Minibinder design against a Lactobacillaceae N-acetyltransferase domain protein

The target is an N-acetyltransferase domain-containing protein from Lactobacillaceae, modelled with this sequence: MIKLRQFKTEDLALFWETAYSDPQAEWTKWNGPYFKDVLPKKDDFINNIGPERFVNNMNRRVILYDGQIIGSVSAYFEDGQLKSWLEVGIVIYQQATWQQEIGTRALSMWLEILFEQYDNLPHIGLTTWSGNKAMIRVSEKLDLKLEGQIRQVRWWQGQYWDSMKYGILRNEMTPISPSGKIEL

Its site spans helices, strands and loops, mixing aromatic and aliphatic surfaces with charged side chains. The binder has 72 residues and starts as: AFFGEPDPVDRAMFGLLAADDNGKFPESVLEQFSPDQLKQLQAAVKKYKANPGDPAIRQELKALIEKALREQ

Predicted starting complex, target first:
Amino acid sequence: MIKLRQFKTEDLALFWETAYSDPQAEWTKWNGPYFKDVLPKKDDFINNIGPERFVNNMNRRVILYDGQIIGSVSAYFEDGQLKSWLEVGIVIYQQATWQQEIGTRALSMWLEILFEQYDNLPHIGLTTWSGNKAMIRVSEKLDLKLEGQIRQVRWWQGQYWDSMKYGILRNEMTPISPSGKIEL
Amino acid sequence: AFFGEPDPVDRAMFGLLAADDNGKFPESVLEQFSPDQLKQLQAAVKKYKANPGDPAIRQELKALIEKALREQ
């Protein structure tokens, strides 16, 4: 059973352990690895980043699978103060739950939540890269449109990759699997 | 693994707070901000590390990060 809920202060320690305790975790190789970001130390997350960016943030939710923390979803406005271009993120940290159905379901739920939350917003997008075949397949399964492919702008592992921009309009939303008996 | 690109504010906070024992920022932070921005952020990070439990200092650091990102 997949559930998305807002972060609570009580989630922060277990979430940090799940998400950020291993700086060599496999997920880090797929989430914008060309940025070469570092993971937060536990104390910085518990005492600063978590309270300031995670707890009680309507644009961020913890992903629960059968009551266990497995990942997070997020959103931010790419266009800053214009507030018209919402970008989403999803990370599933637990490799044992890297089934495309879980990620596809969670992202679909997040898109529905965001369109309801921002009831005048016509478009939600996401950005990935040409090396992330799993994210590209999830985007296609959700019928997101490839709106831009900016060729050879991401340097990683000794080669250039493309930035891949997907989006969906409010009137294009469909259920992820209405006939497919999702066994949750 | 399902991944969009990270929020620039989160990227900045992760990197700025990860300064090493000598106060050196990670490469990702050095590439994200101008030298003038880094000077201001370094002072704010030093203030935060001297008193990390202070909510006003945390909010001040967050506001500086957001301002620096808007100036790009």

All structures here are predictions, and every effect on binding is computed from them rather than measured. Each candidate is made from the baseline, the best design so far, and compared with it.

The first candidate pairs Pro6→Gly with Lys62→His. Pro6, in the binder's N-terminal loop, rests on target Phe35; Lys62, in helix 4, hydrogen-bonds to the backbone of target Glu52, near the like-charged Arg53. The pair is predicted to be neutral and is not kept. Gly6 makes a backbone hydrogen bond to target Tyr76 and His62 bonds to Glu52, perhaps offsetting binder Phe3's lost contacts with target Trp27, Trp30 and Thr128.

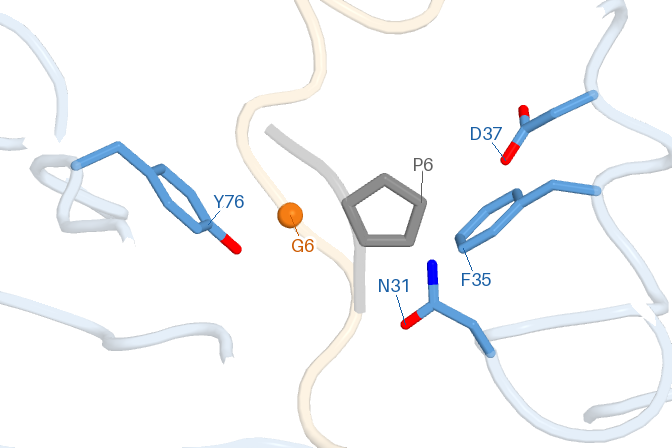
Pro6→Gly, with the old side chain gray, the new residue orange, and target Asn31, Phe35, Asp37 and Tyr76 blue. The close-ups each come from a single predicted structure, whose polar contacts are dashed; the description keeps to bonds found in a majority of the models.

Next, Pro6→Gly alone removes the ring lying against target Phe35. Computed binding goes down. The bond to target Tyr76 forms again, but may not repay the lost packing and rigidity. This suggests that His62 compensates in the previous candidate.

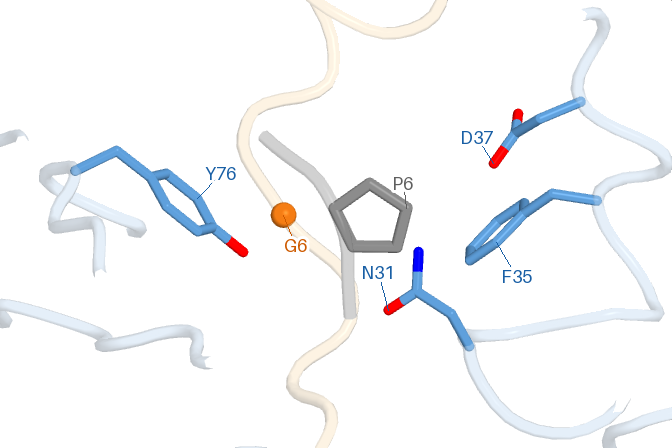
Pro6→Gly beside target Phe35 and Tyr76.

Ala1→Tyr and Glu5→Ser alter the same loop. Ala1 touches target Trp30 and Trp98, while Glu5 hydrogen-bonds to target Tyr34, pairs with Arg154 and lies against Phe35 and Thr127. The candidate ranks lower. Tyr1 adds contact with target Ala134, but Ser5 retains only the backbone bond to Thr127, a plausible though unisolated cause.

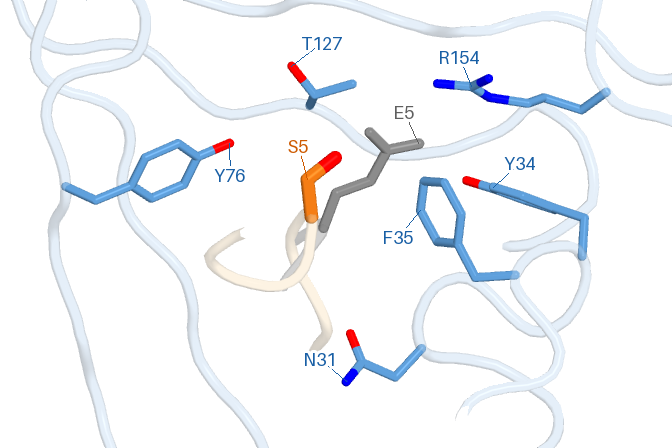
Glu5→Ser among target Tyr34, Phe35, Thr127 and Arg154.

Asp7→Ser in the loop and Arg58→Glu in helix 4 replace the salt-bridge partners of target Arg53 and Glu52, respectively. The calculation strongly disfavors the combination. Both bridges vanish, and Glu58 puts a negative charge beside Glu52. Poorer charge matching is the likely reason, though the mutations' shares cannot be separated.

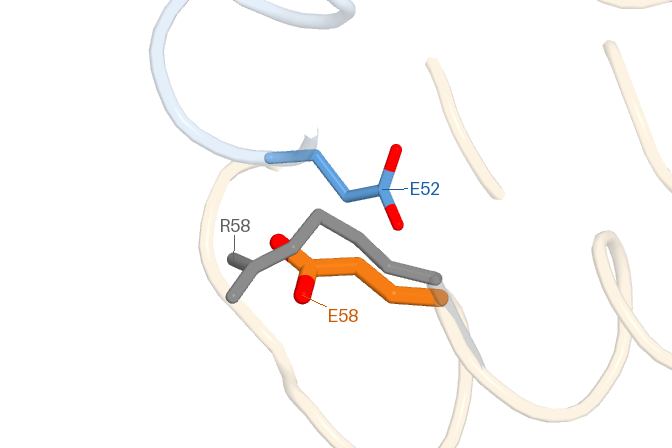
Arg58→Glu near target Glu52, with the old binder laid onto the new pose.

Glu5→Phe exchanges the acid linking target Tyr34 and Arg154 for an aromatic ring. It is predicted to impair binding. Phe5 contacts only target Phe35, and even the backbone bond to Thr127 goes, so hydrophobic bulk appears a poor substitute for this polar network.

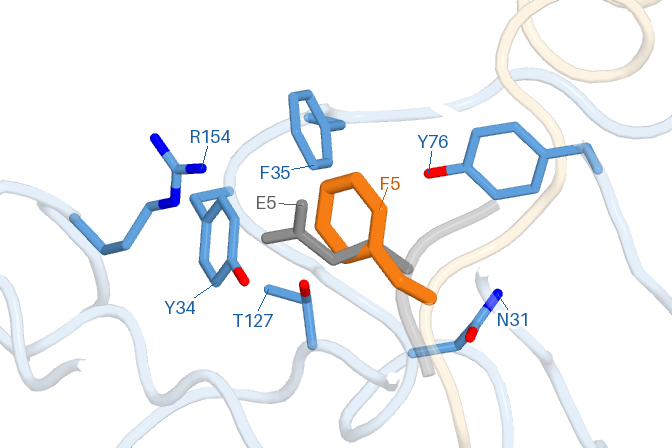
Glu5→Phe among target Tyr34, Phe35, Thr127 and Arg154.

Phe2→Ile changes a loop residue that nestles against target Ile92, Ala134 and Val138 and shares a backbone bond with Val91. Computed binding holds about level, and the baseline stands. Ile2 loses that bond but settles among target Ile90, Gly103, Met135 and Val138, suggesting that this patch accepts different hydrophobic shapes.

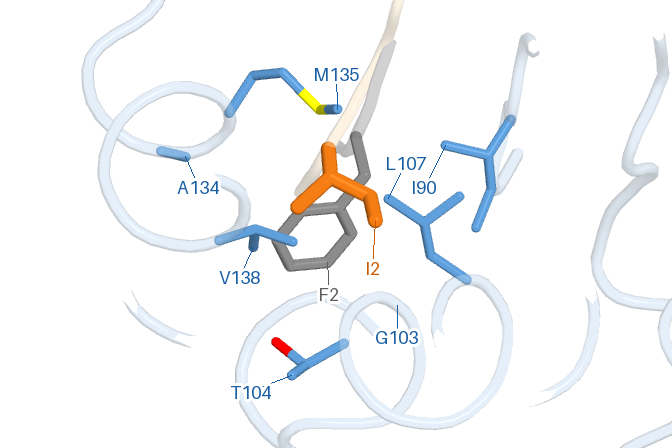
Phe2→Ile among target Ile90, Gly103, Met135 and Val138.

Ser28→Asp puts an acid in helix 2, where the serine only grazes target Phe35, Lys36 and Asp37. The mutation is predicted to be deleterious. Asp28 engages no more closely; elsewhere, binder Pro26 leaves target Val38 and binder Lys49 pairs with target Asp44. The local contacts offer no clear explanation.

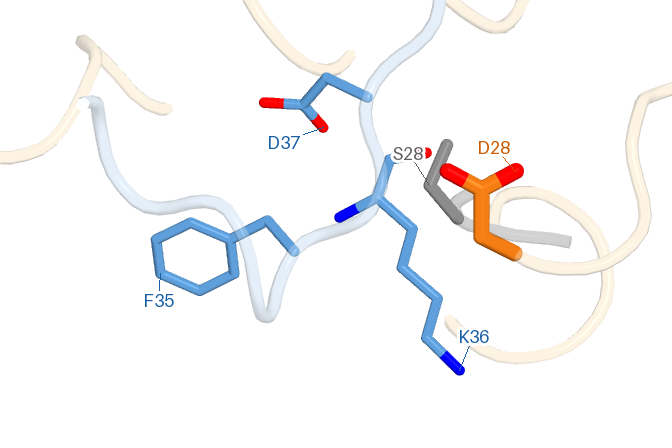
Ser28→Asp near target Phe35, Lys36 and Asp37.

Ser28→Lys gives the same peripheral position a positive charge. This candidate ranks far lower. Lys28 reaches target Lys36 and bonds to its backbone, while binder Phe3 and Leu17 lose target Trp27 and Asn48, respectively. Since both charges are disfavored, a small neutral residue may fit best.

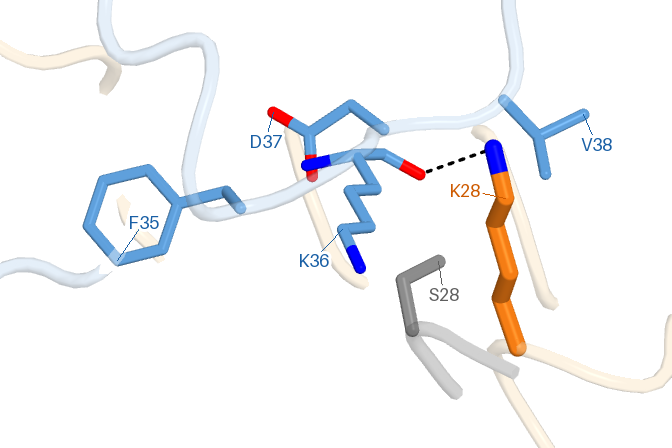
Ser28→Lys near target Phe35, Lys36, Asp37 and Val38.

Phe14→Leu and Leu17→Phe swap side chains along helix 1. Phe14 sits against target Tyr20, Pro40 and Ile49, and Leu17 against Asp44, Asn48 and Ile49. The swap is disfavored by the calculation. Leu14 no longer reaches Tyr20 and Phe17 finds no new partner, so the ring's location probably matters, although neither mutation is tested alone.

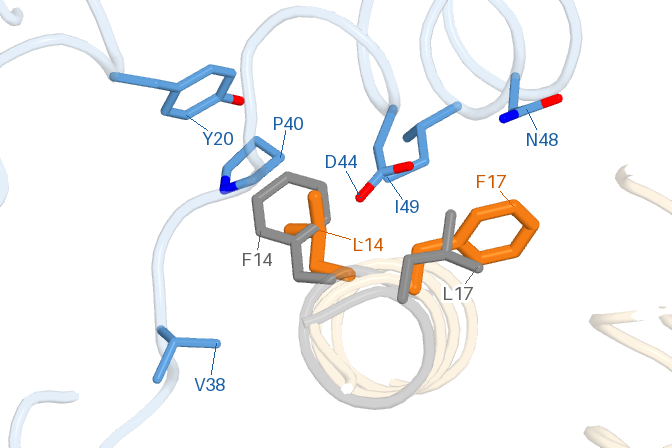
Phe14→Leu and Leu17→Phe facing target Tyr20, Pro40, Asp44, Asn48 and Ile49.

Ala1→Gly removes the methyl group that meets target Trp30 and Trp98. The predicted effect is neutral, and alanine stays. Gly1 merely brushes those rings, implying that this packing contributes little.

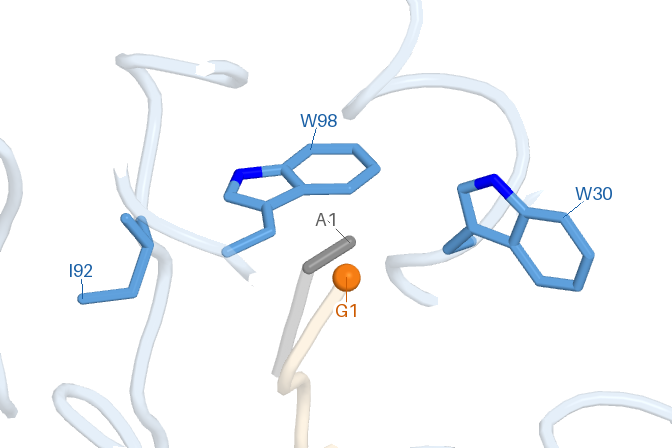
Ala1→Gly near target Trp30, Ile92 and Trp98.

Val9→Leu lengthens a helix 1 side chain lying against target Arg53. Computed binding goes up, making this the new baseline. Leu9 keeps the same partner, while salt bridges appear from binder Lys49 to target Asp44 and binder Lys62 to target Glu52. The benefit may come indirectly, through altered seating of the helices.

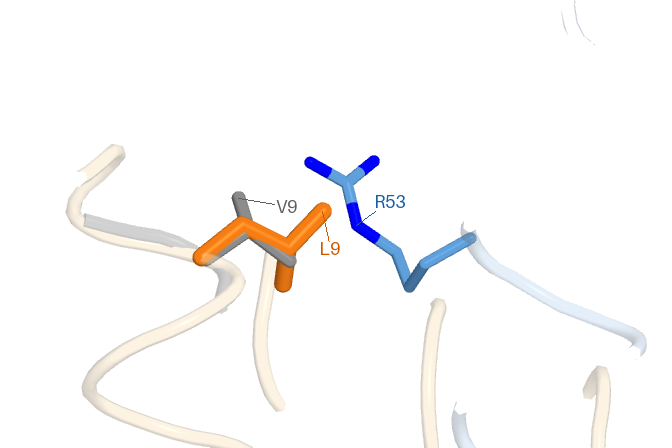
Val9→Leu against target Arg53.

Gly53→Lys and Gln59→Lys add positive charges where the binder has little contact: Gly53, in a loop, has no steady partner, and Gln59, in helix 4, skims target Glu52. Together they are predicted to improve binding, and both join Leu9 in the baseline. Lys53 meets target Asn47, Lys59 forms a salt bridge with Glu52, and binder Arg58 gains target Pro51. Either lysine, or both, could be responsible.

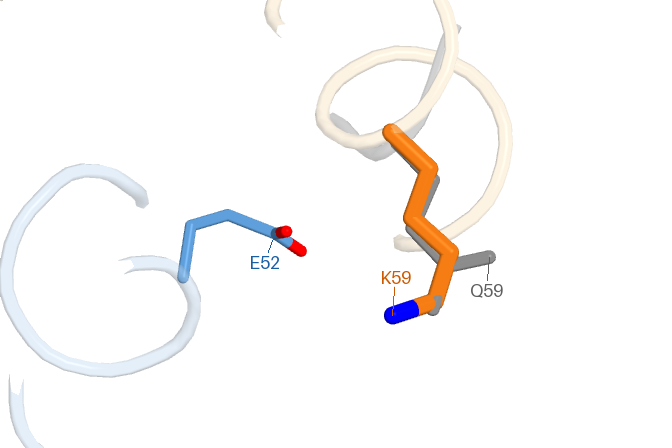
Gln59→Lys beside target Glu52.

Glu5→His places an imidazole at the loop position bonded to target Tyr34 and Arg154. The candidate ranks lower. His5 preserves contact with target Phe35 and Thr127 but loses Tyr34 and Arg154, as serine and phenylalanine do, which points to a need for the carboxylate.

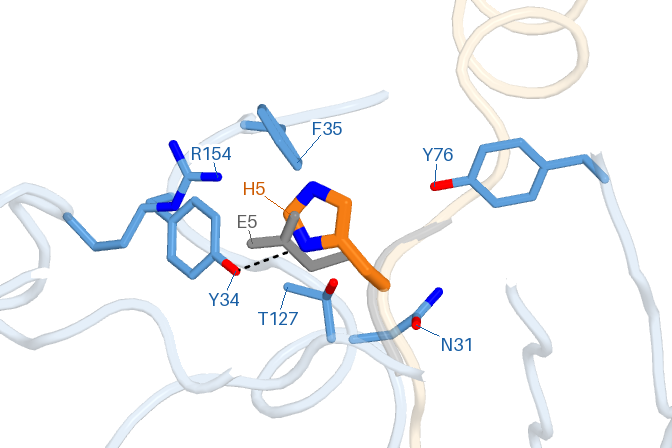
Glu5→His among target Tyr34, Phe35, Thr127 and Arg154.

Lys62→His, by itself, replaces a lysine that now forms a salt bridge with target Glu52. Computed binding goes down. His62 offers a hydrogen bond instead, and binder Met13 slips off target Ile49 and Arg53. Unlike in the first candidate, there is an ion pair to lose, which may explain the difference.

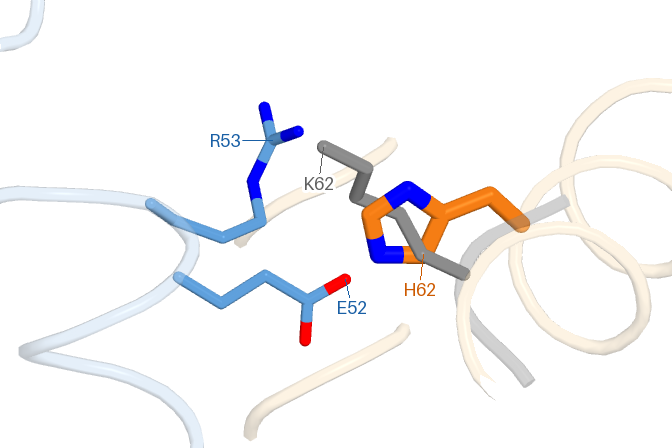
Lys62→His beside target Glu52 and Arg53.

Pro6→Tyr introduces a large aromatic where the proline now touches target Asn31 and Phe35. It is predicted to be strongly deleterious. Tyr6 hydrogen-bonds to target Asp37 but gives up Phe35, and binder Met13 and Leu17 lose packing. Taken with the glycine result, this suggests that proline holds the loop in a useful shape.

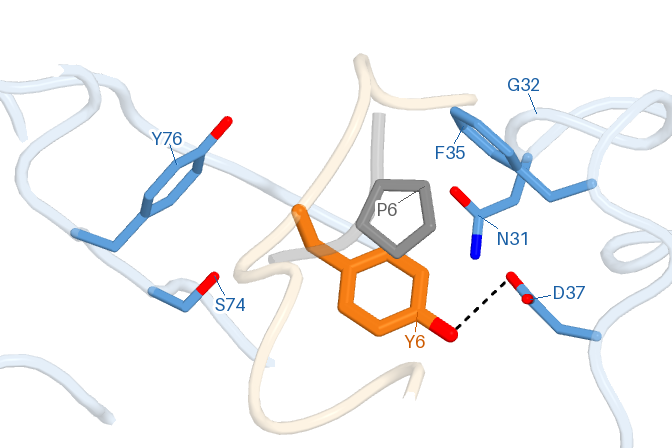
Pro6→Tyr among target Asn31, Phe35, Asp37 and Tyr76.

Met13→Val shortens the helix 1 residue spanning target Ile49 and Arg53. Computed binding goes down sharply. Val13 keeps both neighbors, yet binder Arg58 loses its packing against target Asn48, Pro51 and Glu52. A short, β-branched side chain may shift how the helices sit, but its own contacts do not explain so large a drop.

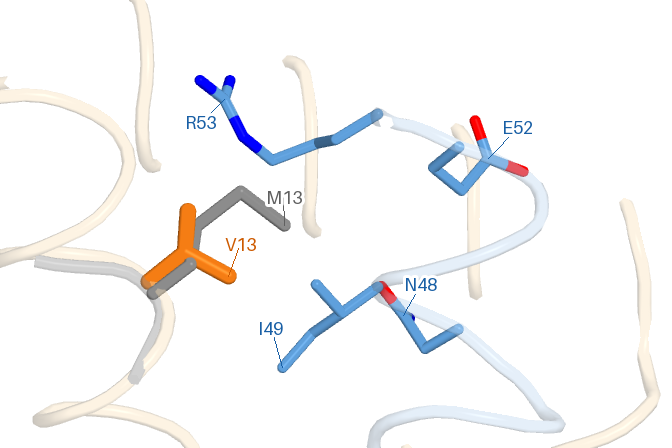
Met13→Val near target Asn48, Ile49, Glu52 and Arg53.

Ala1→Gly and Lys62→His together change the terminus by target Trp30 and Trp98 and the lysine paired with Glu52. The combination is predicted to impair binding. Gly1 makes only glancing contact, the salt bridge gives way to a hydrogen bond, and binder Met13 again disengages. The single mutations point to His62 as the likelier cause.

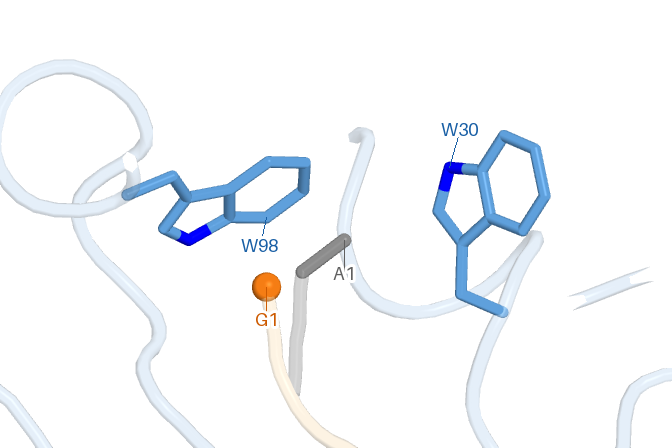
Ala1→Gly beside target Trp30 and Trp98.

Tyr48→Gln replaces a helix 3 residue that hydrogen-bonds to target Asp44 and leans on target Asn48. It ranks about the same, so tyrosine stays. Gln48 keeps the packing and bonds to Asn48 instead, apparently an even trade.

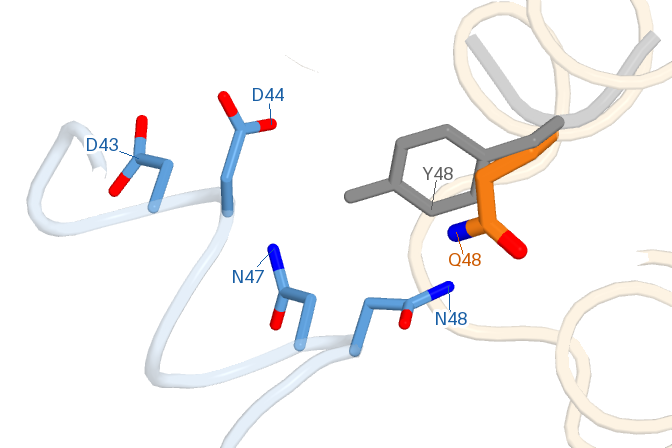
Tyr48→Gln near target Asp43, Asp44, Asn47 and Asn48.

The best design carries Val9→Leu, Gly53→Lys and Gln59→Lys. It ranks higher than the start, has a confidently predicted interface, and reads: AFFGEPDPLDRAMFGLLAADDNGKFPESVLEQFSPDQLKQLQAAVKKYKANPKDPAIRKELKALIEKALREQ

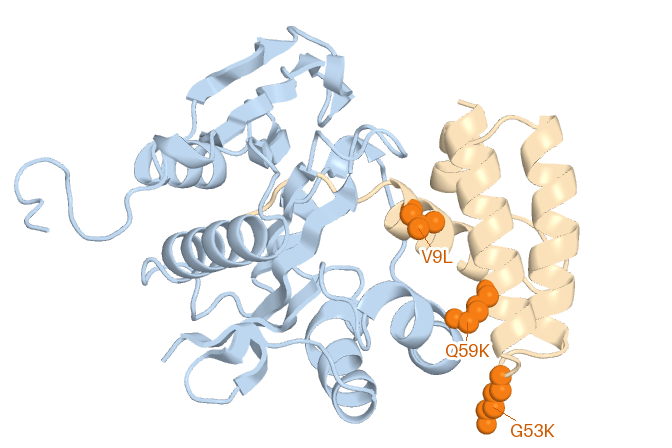
The final complex, with the target pale blue, the binder pale orange and side chains that differ from the start as orange spheres.

In the binder's N-terminal loop, the predictions favor glutamate at position 5, for target Tyr34 and Arg154, and proline at 6, against target Phe35. Position 1 tolerates glycine, and position 2 accepts phenylalanine or isoleucine. Binder Phe3 lies against target Trp27 and Trp30, binder Asp7 and Asp10 pair with target Arg53, and binder Arg11 pairs with target Asp37, though none is tested individually. Along helix 1, the favored hydrophobic face is Leu9, Met13, Phe14 and Leu17.

Around target Glu52, the predictions favor positive charge from binder Arg58, Lys59 and Lys62, accompanied by Lys53 against target Asn47, while binder position 48 takes tyrosine or glutamine. They disfavor aspartate or lysine at 28, valine at 13, glycine or tyrosine at 6, exchanging residues 14 and 17, and giving up established salt bridges, even in return for a new hydrogen bond.